Client: The target is a carrier domain-containing protein from Pseudomonas.

Target sequence: MTIALIGKIVTENLCPVLGLTHIDDSEDLFSLGMTSLHSVSLMMAIEEEFKFHFPHTALQSDNFESISKISQVVEDILKNKE

Starting binder: SDEIRKEIKERIELKLKYIKRVREALKDEPDKELKEKTLAATIKILLELLEMDLKKMGISPEERKAIKKEFLEKVKKNQ

Predicted structure:
Amino acid sequence: MTIALIGKIVTENLCPVLGLTHIDDSEDLFSLGMTSLHSVSLMMAIEEEFKFHFPHTALQSDNFESISKISQVVEDILKNKE
Amino acid sequence: SDEIRKEIKERIELKLKYIKRVREALKDEPDKELKEKTLAATIKILLELLEMDLKKMGISPEERKAIKKEFLEKVKKNQ
Repeated sequence: MTIALIGKIVTENLCPVLGLTHIDDSEDLFSLGMTSLHSVSLMMAIEEEFKFHFPHTALQSDNFESISKISQVVEDILKNKE
Repeated sequence: SDEIRKEIKERIELKLKYIKRVREALKDEPDKELKEKTLAATIKILLELLEMDLKKMGISPEERKAIKKEFLEKVKKNQ
């Protein structure tokens, strides 16, 4: 399931640097302390995991505010590639 | 401070790396309008992310504008 894999990627990349042990799917990542450095790193990690590049319509900061929002964007991208 | 400037430089460099990856992915794309839209959208989100960080660091509006201008100049040089 996409959200579980996105949650794993986000947790692995952010929890150590933010001093957290868990991130709820709906939590605002920018409010938790996610920086632009983390955001770009996540974008690259997601593209590598799912073997795509984000289309221009997906490149909006609102889409990266939470695990849930990232998961929805990725699911939409994967559905359209089929 | 020197620590803040180093941090800003690292964030700019990672963004330039991402733009380079986008340009490479678009290298063989025949649709010129799609390439332009994708690059523009990439630069826009990276500027928004940079602005958020600079505000959190307490950087003045005038200095934030200068830093964003520097980023855009580097984007042009790396074409």

Consultant: All structures and binding effects here are model predictions, not experimental findings.

Client: Predict the consequence of A to K at position 41 with K to E at position 56.

Consultant: Probably weaker engagement than the starting design, our template. Binder A41 nestles against target H56 and L59, and binder K56 hydrogen-bonds to the backbone of target F30. Lysine may crowd the first site, and glutamate cannot donate that bond. The variant has no reliable pose, and either mutation could be responsible.

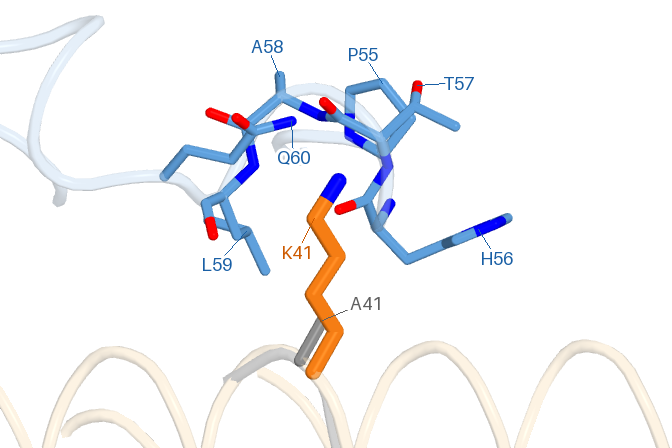
A to K at position 41, overlaid on the template's pose near target H56 and L59, with the old side chain gray, the new orange and target residues blue. Dashes in these pictures mark polar contacts in a single prediction; the text counts only contacts that most of the models share.

Client: Were the binder to carry T to V at position 42, how would it fare?

Consultant: Likely worse than the template. Binder T42 only grazes target L59. Valine is similar in size and more hydrophobic, yet the complex becomes uncertain, which the contacts do not explain.

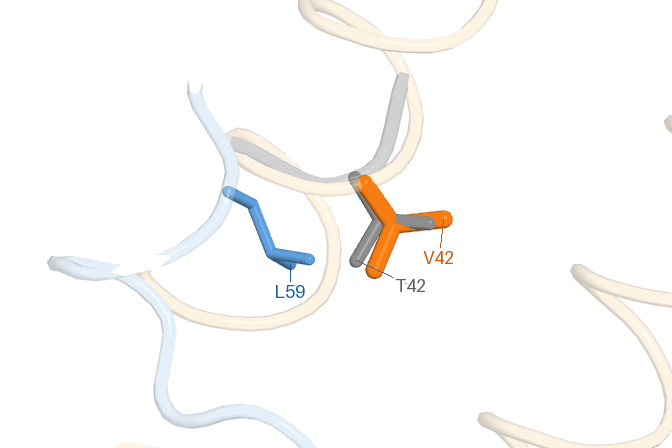
T to V at position 42, beside target L59.

Client: Would A to I at position 41 be worth keeping?

Consultant: No, predicted binding declines, with no dependable pose. Isoleucine would suit target L59 chemically, so perhaps the space alanine occupies against L59 and H56 is too tight for it.

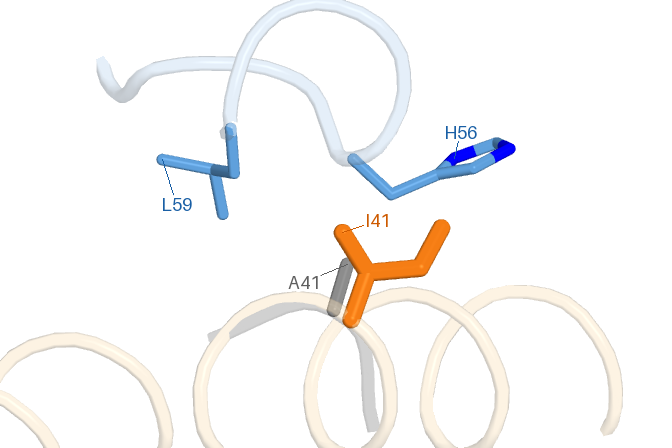
A to I at position 41, overlaid on the template's pose near target H56 and L59.

Client: Does E to F at position 10 with A to E at position 25 give the target a stronger partner?

Consultant: No, a weaker one is predicted. In the first helix, binder E10 brushes target L37 and binder A25 rests on target H53. Both replacements add bulk, but without a settled pose I cannot say which hurts.

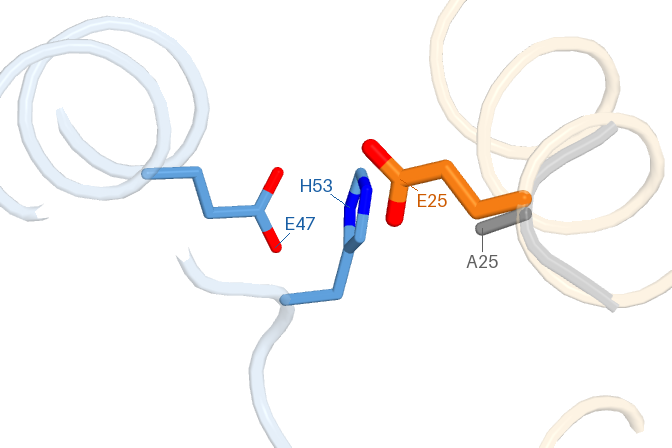
A to E at position 25, overlaid on the template's pose near target E47 and H53.

Client: What follows from A to I at position 25?

Consultant: Probably weaker engagement, and the placement is again uncertain. Neither larger residue tried here has helped, suggesting that the contact with target H53 favors a small side chain.

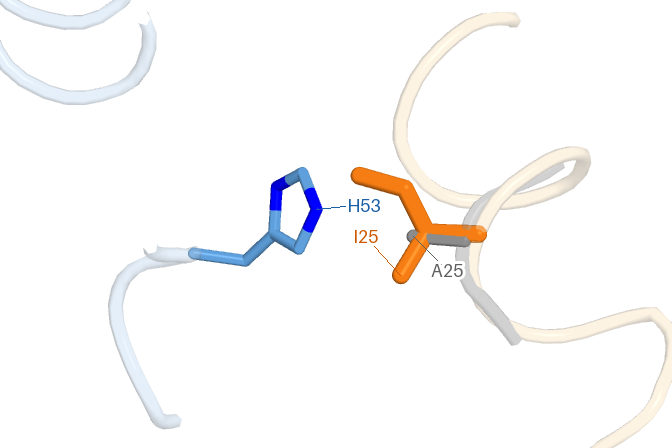
A to I at position 25, beside target H53.

Client: How would the binder fare with A to E at position 41?

Consultant: Likely worse than the template, with no clear docking. Positive, hydrophobic and negative replacements have now all lost ground, so size is the likeliest problem beside target H56 and L59.

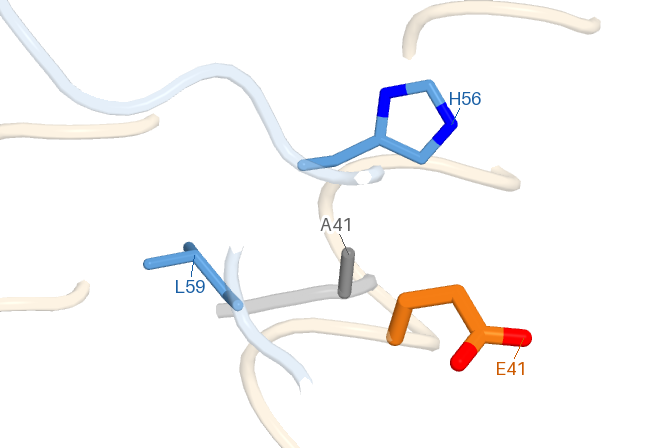
A to E at position 41, beside target H56 and L59.

Client: Would T to L at position 38 with L to Y at position 46 be worth adopting?

Consultant: No, binding is expected to decline. Binder T38 skims target H56 and L59, and binder L46 skims target V40. Larger residues might disturb the fit of the second helix, though the pose is too doubtful to tell.

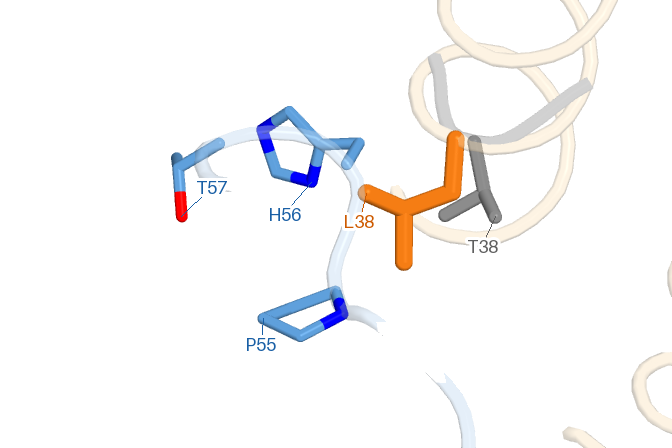
T to L at position 38, overlaid on the template's pose near target P55, H56 and T57.

Client: Could you check whether D to N at position 53 makes a stronger partner?

Consultant: It makes a weaker one in the prediction, with no trustworthy pose. Binder D53 hydrogen-bonds to both the backbone and side chain of target S36. Asparagine keeps the shape but loses the charge, so the carboxylate probably matters.

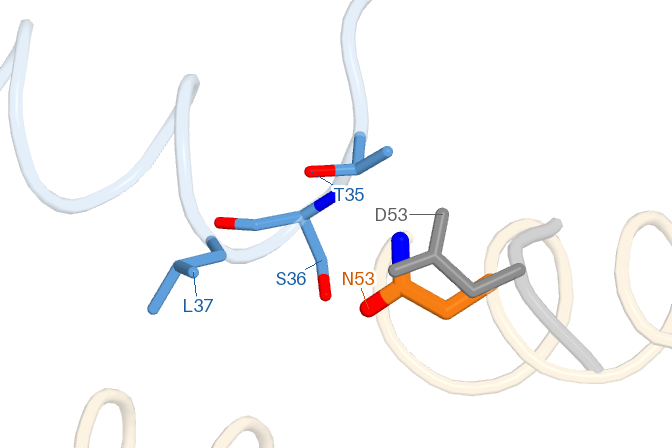
D to N at position 53, overlaid on the template's pose near target T35, S36 and L37.

Client: Predict the effect of R to I at position 21 with T to E at position 38.

Consultant: Probably weaker engagement. Binder R21 lies against target M44 and forms salt bridges with target E47 and E48, which isoleucine cannot do. Glutamate at binder position 38 also adds charge near target L59. The resulting pose is unresolved, and either could contribute.

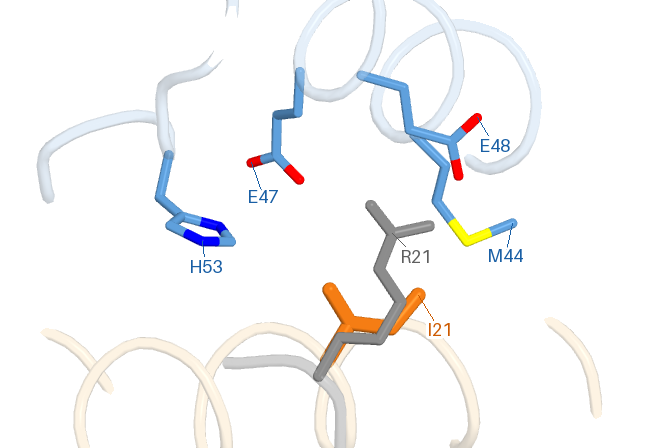
R to I at position 21, overlaid on the template's pose near target M44, E47 and E48.

Client: Were it to carry I to V at position 45 and D to A at position 53, how would it compare?

Consultant: Likely worse than the template, without a credible pose. Valine shortens a side chain that touches target L59, Q60, S61 and F64, while alanine removes the carboxylate that bonds to target S36. The asparagine result makes the latter suspect, though this step cannot separate them.

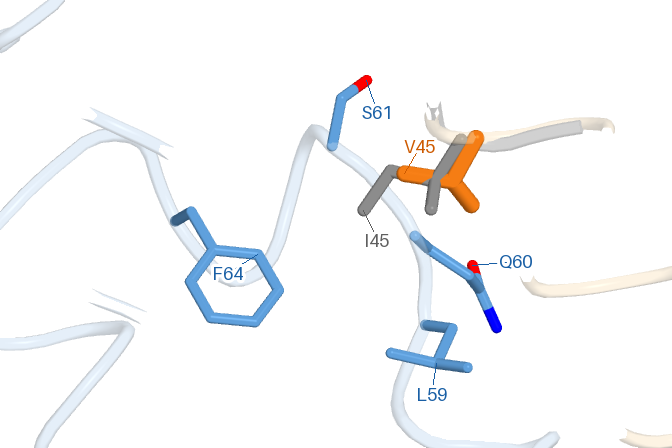
I to V at position 45, overlaid on the template's pose near target L59, Q60, S61 and F64.

Client: If V to R at position 22 and I to V at position 45 were adopted, would they be worth keeping?

Consultant: Yes, predicted binding improves greatly, and this becomes the template. Binder V22 had no lasting contact, whereas R22 reaches target H53 and hydrogen-bonds to the backbone of target F54. Binder V45 keeps target L59 and Q60 but lets go of S61 and F64. Binder E48 gains a bond to the target S61 backbone, and binder R21 leans on target E47 while losing its salt bridge to target E48. Arginine's reach is a plausible cause, but neither mutation is tested alone.

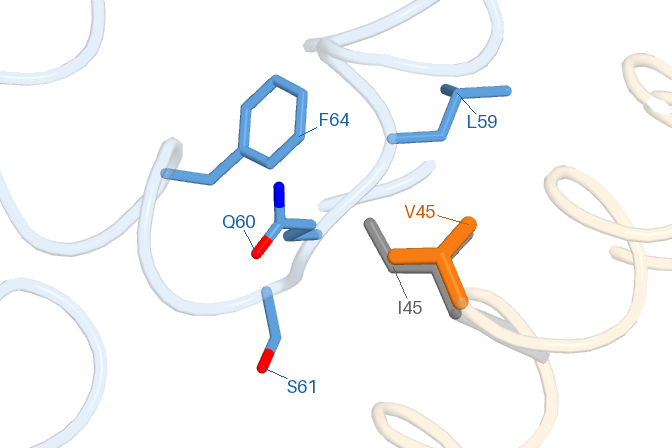
I to V at position 45, with target L59, Q60, S61 and F64.

Client: Does L to I at position 14 give the target a stronger partner?

Consultant: Yes, a stronger one is predicted, and it becomes the template. Leucine touches target L37 and V40; isoleucine keeps those and adds S41 and M44. Branching nearer the backbone seems to suit this largely hydrophobic helix face. Binder R11 also picks up target L37, while binder L49 leaves target S39.

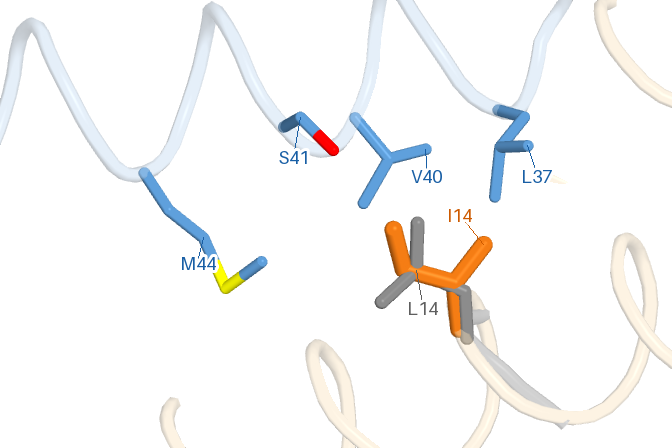
L to I at position 14, with target L37, V40, S41 and M44.

Client: What is the consequence of T to V at position 42 with M to R at position 52?

Consultant: Probably stronger engagement, so both enter the template. Binder V42 now sits firmly against target L59. Binder R52 keeps methionine's contact with target F30, adding a hydrogen bond to S61 and salt bridges to D62 and E65. Binder R21 regains its bridge to target E48, and binder R22 forms one with target E47. Valine alone did worse in the starting design, so arginine is the likelier contributor, though the background has changed.

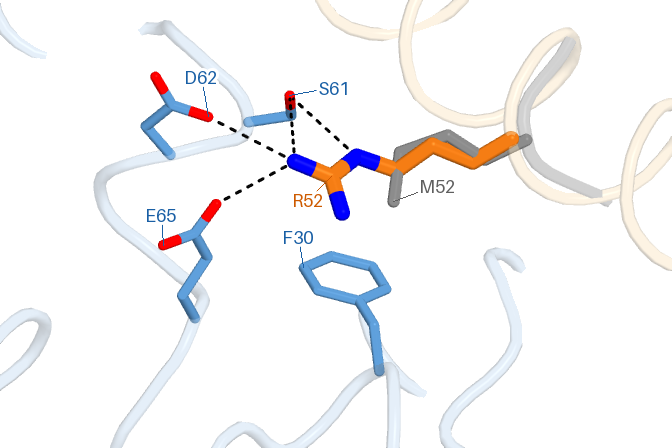
M to R at position 52, with target F30, S61, D62 and E65.

Client: How would the binder fare with E to I at position 10 and R to S at position 11?

Consultant: Likely on par with the template, which stays. Binder I10 settles against target L37, which glutamate only brushed. Binder S11 gives up arginine's contact with target T35 but hydrogen-bonds to target S36. These changes may offset each other, or simply matter little.

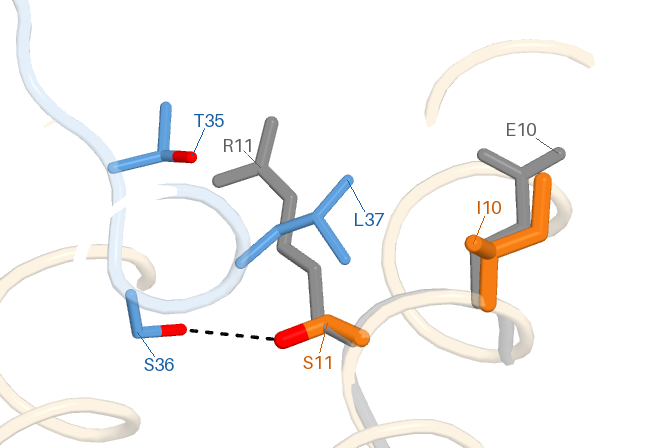
E to I at position 10 and R to S at position 11, with target T35, S36 and L37.

Client: Would R to D at position 52 be worth keeping?

Consultant: No, predicted binding declines sharply. Aspartate holds none of arginine's contacts with target F30, S61, D62 and E65, and binder K37 and L49 lose target H56 and S61, respectively. It is probably both too short and unfavorably charged for this acidic patch.

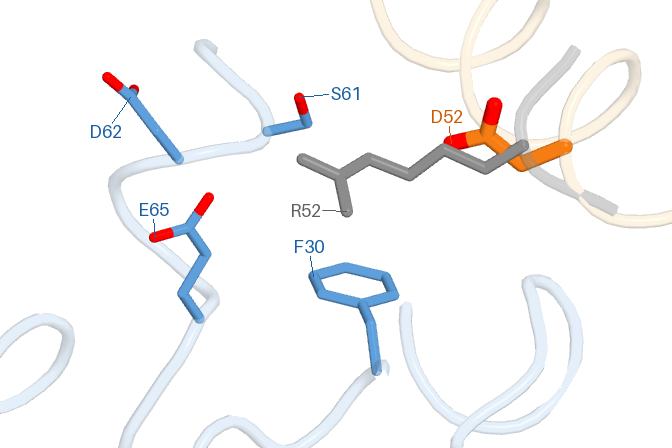
R to D at position 52, with target F30, S61, D62 and E65.

Client: Could you check whether R to Y at position 22 with T to D at position 38 gives a stronger partner?

Consultant: A much weaker one is expected. Binder Y22 retains the contacts with target H53 and the F54 backbone, but loses the salt bridge to target E47. Binder D38 only grazes target H56, and binder K37, A41 and V45 lose target H56, L59 and Q60, respectively. The missing bridge and the loosened second helix could both matter.

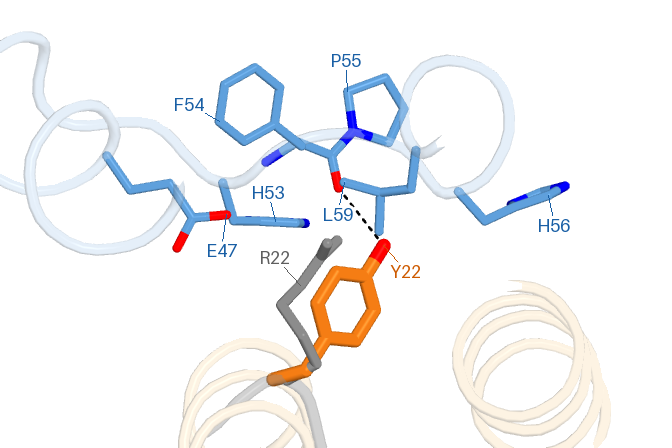
R to Y at position 22, with target E47, H53 and F54.

Client: Predict the consequence of E to D at position 48.

Consultant: Probably no change in engagement, so the template stands. Binder E48 hydrogen-bonds to the backbone and side chain of target S61, which the shorter aspartate hardly reaches. Those bonds appear dispensable, perhaps because binder R52 also holds that serine.

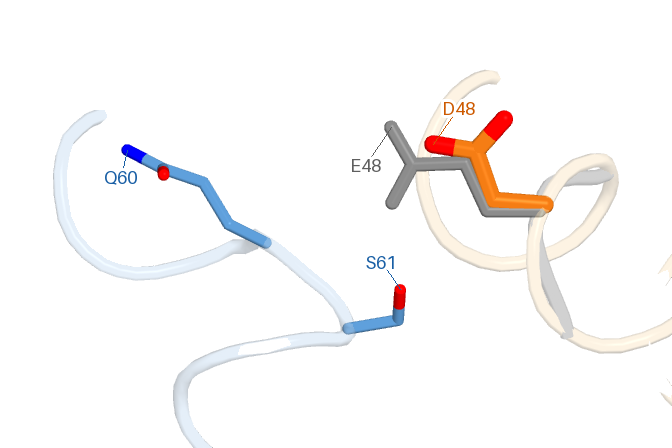
E to D at position 48, with target Q60 and S61.

Client: Were the binder to carry D to K at position 53, how would it fare?

Consultant: Likely far worse than the template. Lysine still touches target T35 but loses aspartate's hydrogen bonds to target S36, and extra packing by binder R11 and L49 does not compensate. Together with asparagine and alanine, this suggests the site needs a short, negatively charged acceptor.

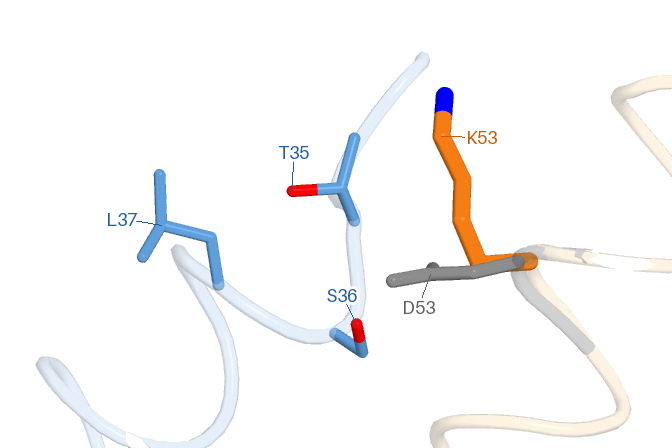
D to K at position 53, with target T35, S36 and L37.

Client: Which design is best overall?

Consultant: The one carrying L to I at position 14, V to R at position 22, T to V at position 42, I to V at position 45 and M to R at position 52. It has a confidently modelled interface and is predicted to bind far better than the start.

Final binder: SDEIRKEIKERIEIKLKYIKRRREALKDEPDKELKEKTLAAVIKVLLELLERDLKKMGISPEERKAIKKEFLEKVKKNQ

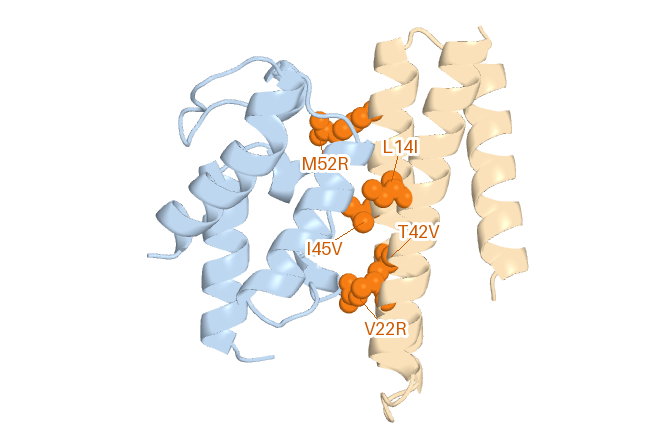
The final complex, with the target pale blue, the binder pale orange and side chains that differ from the start as orange spheres.

Client: What does this target want from a binder?

Consultant: The predictions favor a close hydrophobic fit bordered by complementary charges. Binder I14 and Y18 cover the target helix around V40 and M44, while binder A41, V42 and V45 meet target L59. Long, positive side chains suit the acidic patches: binder R21 and R22 at target E47 and E48, and binder R52 at target D62 and E65. Binder position 53 favors aspartate, bonded to target S36.

Binder positions 10, 11 and 48 appear more tolerant. The predictions argue against enlarging the binder's alanines at 25 and 41, putting aspartate at 52, or removing the carboxylate at 53. They also caution against replacing R21, R22 or T38, though that evidence comes only from paired mutations.